# Tuning a minibinder against a DUF3859 protein

The target, a DUF3859 domain-containing protein from Atopomonas (possibly just one domain of it): MRQVIWAVGLCLPVLAQAQVSLQGEVEAGLFIHQHTDLKEGERVLLRNDQPIEPTRSIPARLGSKFGVRFSLAGKQQGDQPLTFLYLTPGVIDGQGQRLDRFEVQQALQPHTRHEVMAFEFSEQGEVVPGQWRFLVFQGPRKLLEEHFEVR

The starting minibinder, 92 residues long: MSSELRLRRREVEEDDGGPVIVYTFLDEDDREVARVERRGREKDEEINPDAFDEDEDLSVIIQPGASRTTIEIYLNGELLAQSVLPEEEEEQ

Folding the sequences together gives this model.
Amino acid sequence: MRQVIWAVGLCLPVLAQAQVSLQGEVEAGLFIHQHTDLKEGERVLLRNDQPIEPTRSIPARLGSKFGVRFSLAGKQQGDQPLTFLYLTPGVIDGQGQRLDRFEVQQALQPHTRHEVMAFEFSEQGEVVPGQWRFLVFQGPRKLLEEHFEVR
Amino acid sequence: MSSELRLRRREVEEDDGGPVIVYTFLDEDDREVARVERRGREKDEEINPDAFDEDEDLSVIIQPGASRTTIEIYLNGELLAQSVLPEEEEEQ
């Protein structure tokens, strides 16, 4: 029976993987901090409980930190991770390469109270006006999508 | 007692012909708490976190960027560890 168990296991992970769902409100906006004069390369440390100003309009300057905070129901140890997908109007890296997207795999921890998906303008090439899109997936399933206008 | 996460670095070959460097942040039980995938030639780095109680609030915040990715790990709202990848971004 061991061989049968292994074969069934291979089929089931694709179809039977545990799925999480959003619980409560999604907070989206500008992460509030007290620093007003950040220099190139400086960052404000983000706390998981940092206040968020609800807004879709993001100042196009170094030090702007924005994104989403949300809670999930149904998390289990070993669940398929989240994919955080950042779609940009065209971030320019230090080598002049255009970066239209960033992708982060975020493991699920059952005792984490909130998930945070954020971007901070810490380099001038990141400060690109236009629409930024933040998407969260688990496998192929989209959990949320938020749009921000950077200006 | 502070808790730190271990960082595991692996090269993963992609069908597009280039290596992808996978940074995996692990707790003491080798459970993955975060993962960052980047193309590059990064040095190995290991961060060995302490055990976490099940009712502690562990938070891993990953911020991508044009030149580097910042990983911040908080325990009960306090910064426990911070990593910037790739290390020493190369000689430019």

The site lay mostly on the target's β-strands and neighboring loops. Binder residues 57 to 62 ran past target residues V104, Q106, T112, R113 and V116. A binder loop then set P64 against the target's Y86, F102, V104 and F119, and reached its E123 and E126. The next binder strand met the target's R43, L45, L46 and R47.

All structures and outcomes here were computed, and none was measured. Each trial mutated the best design so far, called the parent.

## Trial 1

Four mutations came together: V to L at position 33, L to Q at 58, G to P at 65 and R to G at 68. Computed binding went down.

The variant could not be placed reliably on the target. In the parent, V33 had no regular contact, L58 made a backbone hydrogen bond to target T112, loop residue G65 grazed target F102, F119 and E126, and R68 hydrogen-bonded to the backbone of target G41. Proline may have strained the loop, but any of the four could be responsible. The parent stayed.

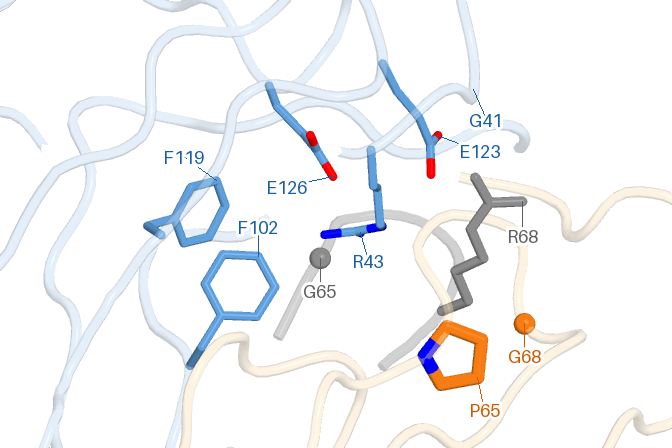
R to G at 68 and G to P at 65, laid onto the parent's pose near target G41, F102, F119 and E126, with old side chains gray, new ones orange and target residues blue. Only one of the repeated predictions is pictured each time, with dashes for its possible hydrogen bonds; the discussion ignores those that don't recur across predictions.

## Trial 2

Changing D to E at position 57 and P to A at 64 was predicted to weaken binding.

Again no dependable pose emerged. Both residues were well-connected loop positions: D57 had a salt bridge to target R113 and a hydrogen bond to target N48, while P64 rested on the target's aromatic patch. Glutamate keeps the charge but reaches farther, and alanine gives up a rigid ring. Neither was kept.

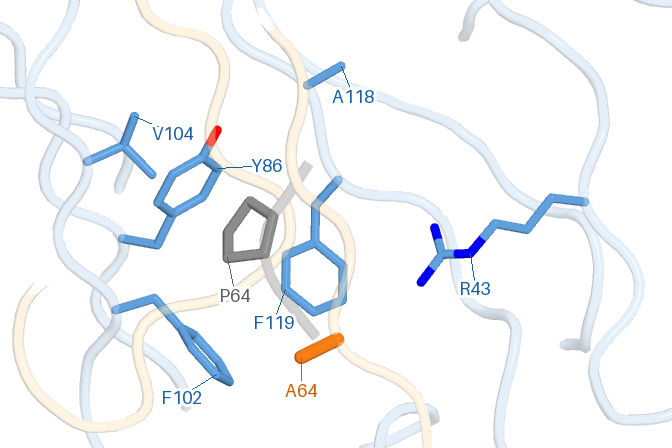
P to A at 64, laid onto the parent's pose beside target Y86, F102, V104 and F119.

## Trial 3

On its own, P to L at position 64 was predicted to be harmful.

This single change was enough to leave the pose uncertain, and it was dropped. Leucine is hydrophobic and might seem suited to target Y86, F102, V104 and F119. The result suggests that proline's compact shape, or its restraint on the loop, mattered beyond greasiness.

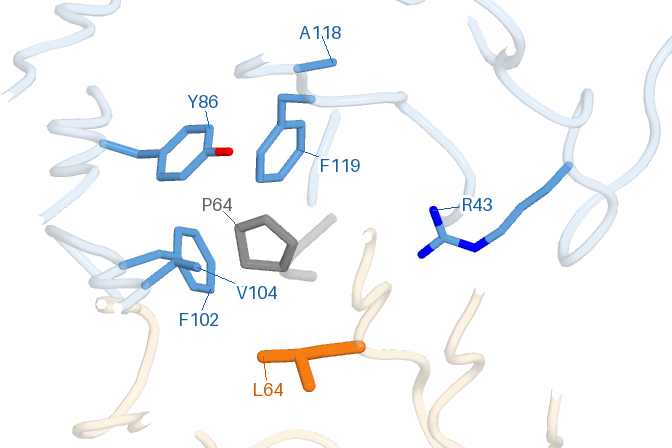
P to L at 64, laid onto the parent's pose beside target Y86, F102, V104 and F119.

## Trial 4

With Y to F at position 74, computed binding went up.

On its strand, Y74 had lain against target L46 and R47 and hydrogen-bonded to the L46 backbone. Phenylalanine lost that bond but kept the packing, so the ring was apparently the useful part. Elsewhere, binder S3 gained a backbone hydrogen bond with target Q105, and binder F52 settled against target H111. The variant became the parent.

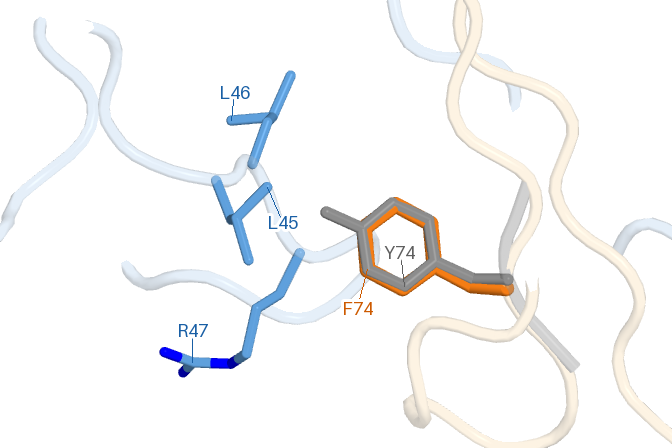
Y to F at 74, beside target L45, L46 and R47.

## Trial 5

The pair F to Y at position 52 and E to A at 56 was predicted to weaken binding.

In this binder loop, F52 had leaned on target H111 and E56 had brushed it. Neither replacement held a contact, and the binder took a different pose, which makes a local cause hard to assign. The parent was retained.

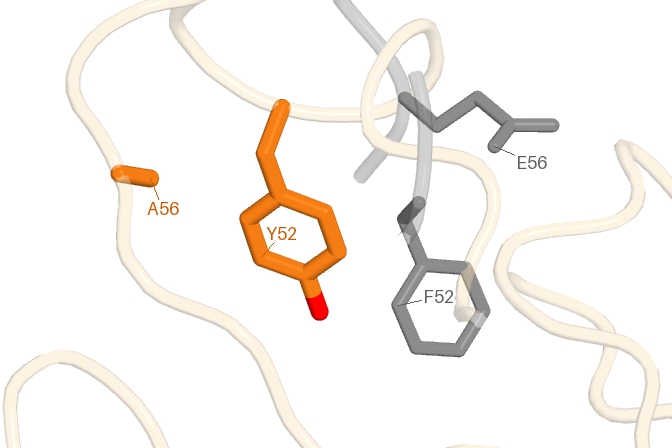
F to Y at 52 and E to A at 56, with the old binder laid onto the new pose and no target residue near enough to draw.

## Trial 6

After D to E at position 53 and E to Q at 54, computed binding went down.

Both loop residues had only skimmed target H111. The replacements lost that touch, and the pose changed. Such faint contacts do not explain the result, though the mutations may have altered the loop's shape. They were discarded.

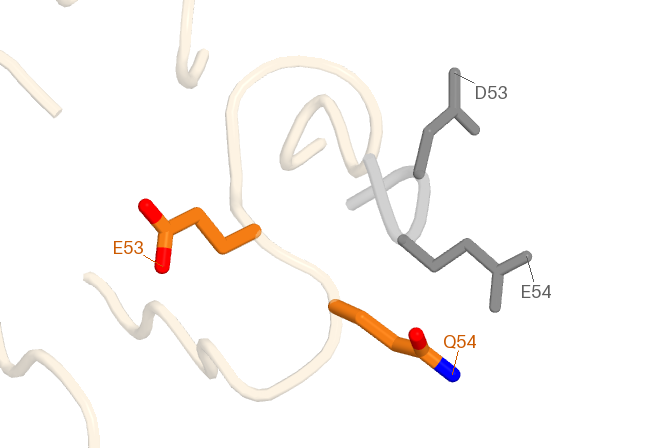
E to Q at 54 and D to E at 53, with the old binder laid onto the new pose and no target residue near enough to draw.

## Trial 7

This trial combined E to R at position 42, K to Y at 43, E to T at 45 and T to Y at 70. The set was predicted to strengthen binding.

The first three share a binder strand and had made no lasting contact with the target. Now R42 lay against target Q105, Y43 grazed target V104 and Q105, and T45 hydrogen-bonded to the backbone of target A107. Y70 packed against target R43, which threonine had only brushed in the parent.

The pose shifted, bringing binder I47 onto target Q109 and breaking the bond from binder S3 to Q105. Recruiting another strand plausibly helped, although no single mutation can be credited. All four were carried forward.

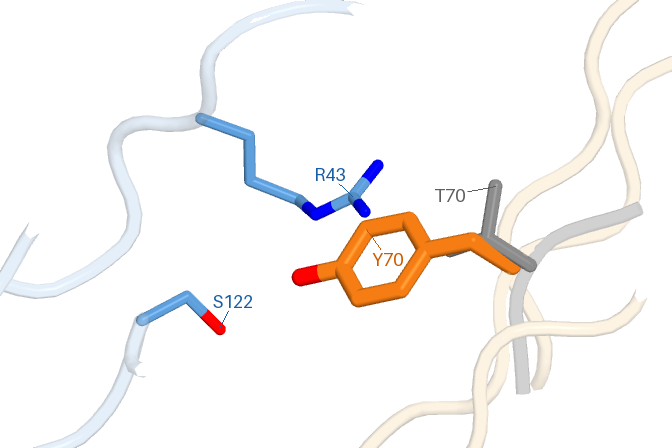
T to Y at 70, beside target R43 and S122.

## Trial 8

Together, Y to F at position 43 and S to N at 59 were predicted to be harmless, leaving binding about the same.

F43 touched the target as lightly as tyrosine had, now at Q105 and Q106. S59 had hydrogen-bonded to target N48, whereas N59 met target T112 and bonded to the backbone of target H114. This looked like an even trade, and the parent stayed.

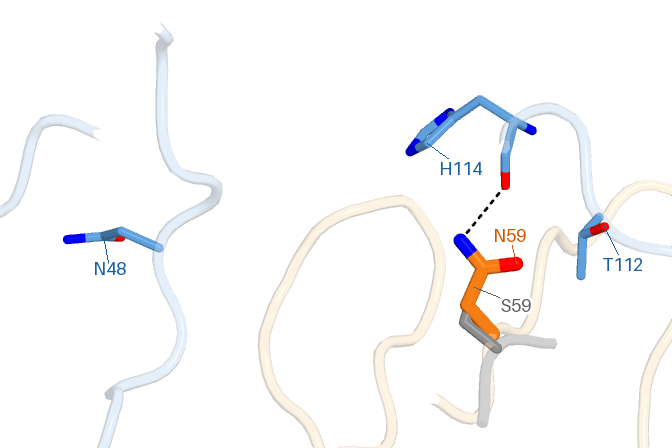
S to N at 59, among target N48, T112 and H114.

## Trial 9

The mutations were D to T at position 57, V to Q at 60, E to F at 72 and E to Q at 78. Computed binding went down sharply.

T57 touched target H111 but lost aspartate's salt bridge and hydrogen bond to target R113. Q60 lost the backbone bond to target Q106. F72 only grazed target V44 and L45, where glutamate had packed against L46, and Q78 lost a faint touch on target R47.

Binder L58 also let go of target T112, and binder Y70 of target R43. Binder Y43 gained a backbone bond with target E103, but losing several anchors probably outweighed it. The set was rejected.

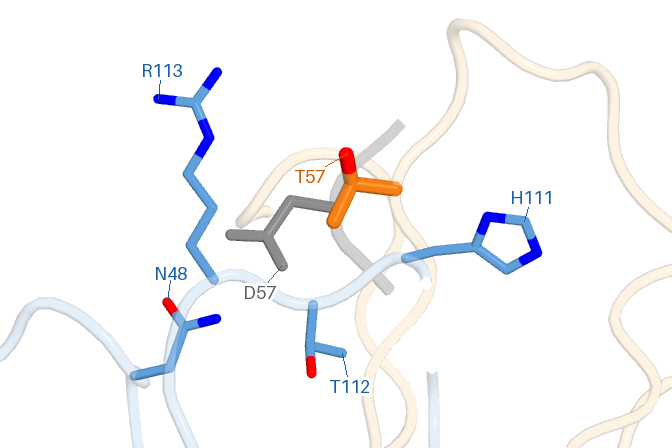
D to T at 57, near target N48, H111, T112 and R113.

## Trial 10

Combining P to W at position 64 with Y to D at 70 was predicted to weaken binding greatly.

The model found no trustworthy pose. Tryptophan may have been too bulky for proline's place on target Y86, F102 and F119. Aspartate might seem a natural partner for target R43, but it removed the ring that had packed there. The two effects could not be separated, and neither mutation was kept.

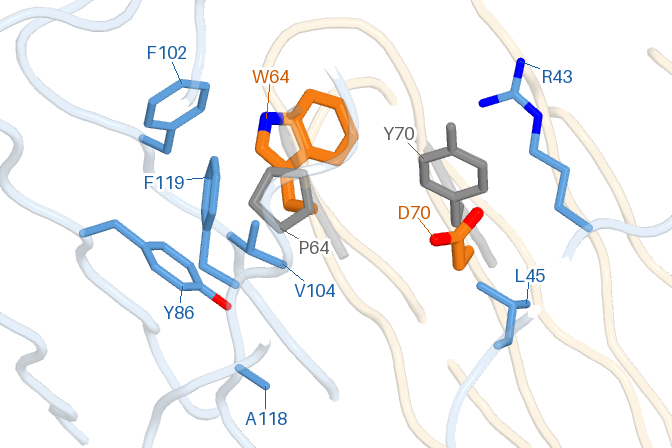
P to W at 64 and Y to D at 70, near target R43, Y86, F102 and F119.

## Trial 11

D to E at position 44 and Q to E at 63 were together predicted to be helpful.

The longer E44 packed against target Q105, which aspartate had just reached. Q63, at the end of its strand, had rested on target L46. E63 instead formed salt bridges with target R43 and K65. It also sat near the like-charged target E120, but two positive partners plausibly compensated. Both mutations entered the parent.

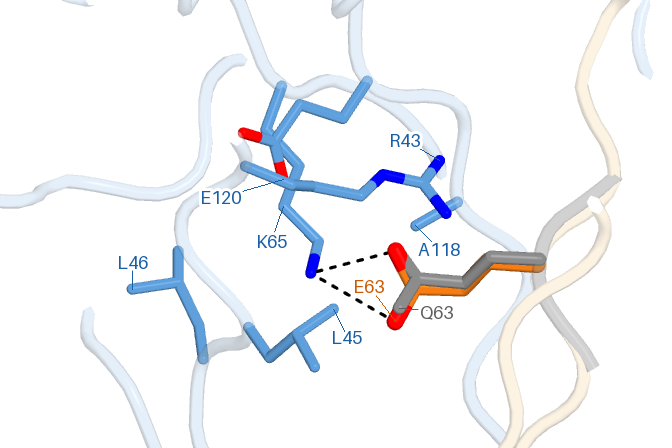
Q to E at 63, among target R43, L46, K65 and E120.

## Trial 12

With I to E at position 47 and G to E at 65, computed binding went down steeply.

No reliable pose remained. I47 had supplied a nonpolar surface against target Q109, and G65 had sat close to target F102, F119 and E126. Glutamate at 65 could crowd that spot and repel E126, though the change at 47 may matter as much. The parent was unchanged.

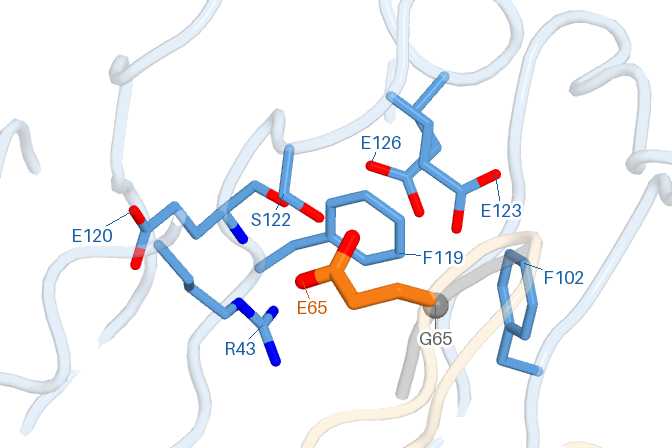
G to E at 65, laid onto the parent's pose near target F102, F119, E123 and E126.

## Trial 13

Swapping Y to M at position 43 and E to S at 72 was predicted to be harmful.

In this parent, Y43 made a backbone hydrogen bond with target Q105, while E72 lightly touched target L46. The variant adopted another pose, with M43 out of regular contact and S72 skimming target Q106. An aromatic residue at 43 may help hold that strand in place, which would fit the tolerance of phenylalanine in trial 8. Both mutations were dropped.

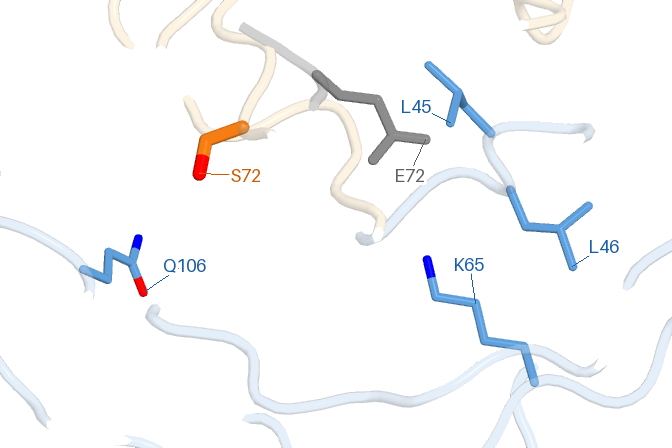
E to S at 72, near target L45, L46, K65 and Q106.

## Trial 14

F to V at position 52 and Y to V at 70 were predicted to strengthen binding.

By now F52 had no steady contact, and V52 had none either. V70 packed against target R43 as tyrosine had, so a ring was evidently not required. Binder T45 gained a hydrogen bond to target Q106 and binder D57 came against target T112, while binder R68 lost a salt bridge with target E123. These small rearrangements do not clearly explain the gain. This variant became the parent.

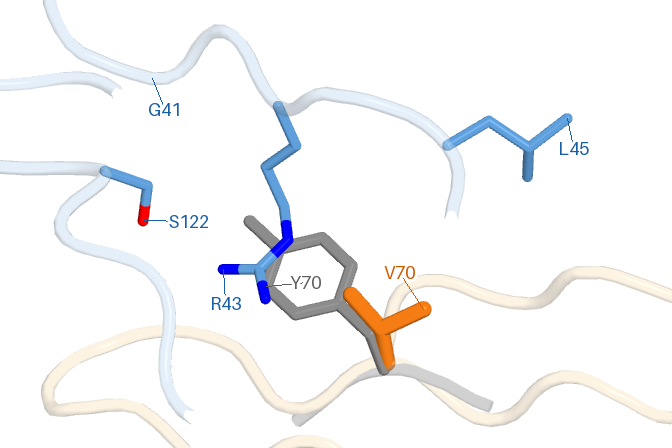
Y to V at 70, near target G41, R43, L45 and S122.

## Trial 15

When P to V at position 64 was paired with E to I at 72, computed binding went down.

V64 kept proline's contacts with target Y86, F102 and F119, and I72 packed against target L46, which glutamate had only brushed. The contacts therefore do not account for the decline, although the loop may have missed proline's rigidity. The parent stayed.

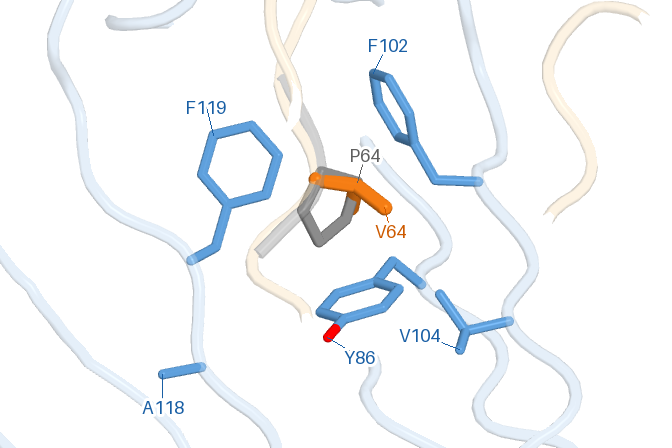
P to V at 64, against target Y86, F102, V104 and F119.

## The best design

The design from trial 14 was best overall: MSSELRLRRREVEEDDGGPVIVYTFLDEDDREVARVERRGRRYETEINPDAVDEDEDLSVIIEPGASRTVIEIFLNGELLAQSVLPEEEEEQ

It carried R42, Y43, E44, T45, V52, E63, V70 and F74. Its predicted binding was far better than the start's, and its interface was modelled with confidence.

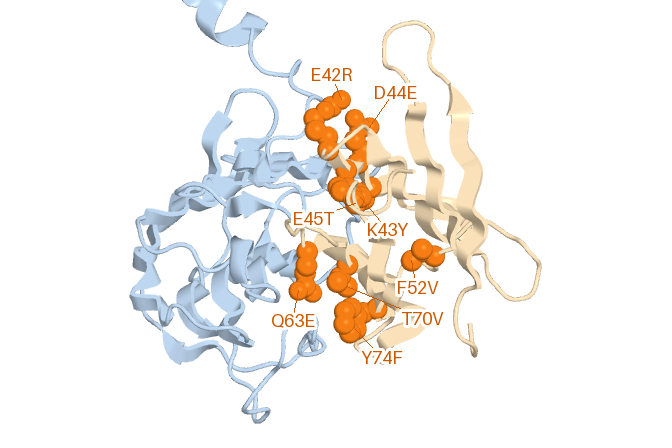
The whole final complex, with the target pale blue, the binder pale orange and the side chains that differ from the start as orange spheres.

## What this target wants

The predictions favor a binder that lies along the target's strands. Binder Y43 and T45 made backbone hydrogen bonds with target E103, Q105 and A107, while binder L58 and V60 bonded to target T112 and Q106. An aromatic residue at 43 and threonine at 45 suited this arrangement, with long side chains at 42 and 44 resting on target E103 and Q105.

For packing, they favor proline at 64 against target Y86, F102 and F119, and phenylalanine at 74 against target L46 and R47. Valine was enough at 70 against target R43, and binder I47, I61, I62 and L79 supplied further nonpolar contact.

Charges were favored where they had partners: binder D57 with target R113, binder E63 with target R43 and K65, and binder R41 with target D93.

The clearest thing to avoid is replacing P64, since every variant that did so lowered computed binding. Variants that altered D57, G65 or E72, or put an acid at 47 or 70, also fared worse. Those mutations always came with others, so they are weaker warnings.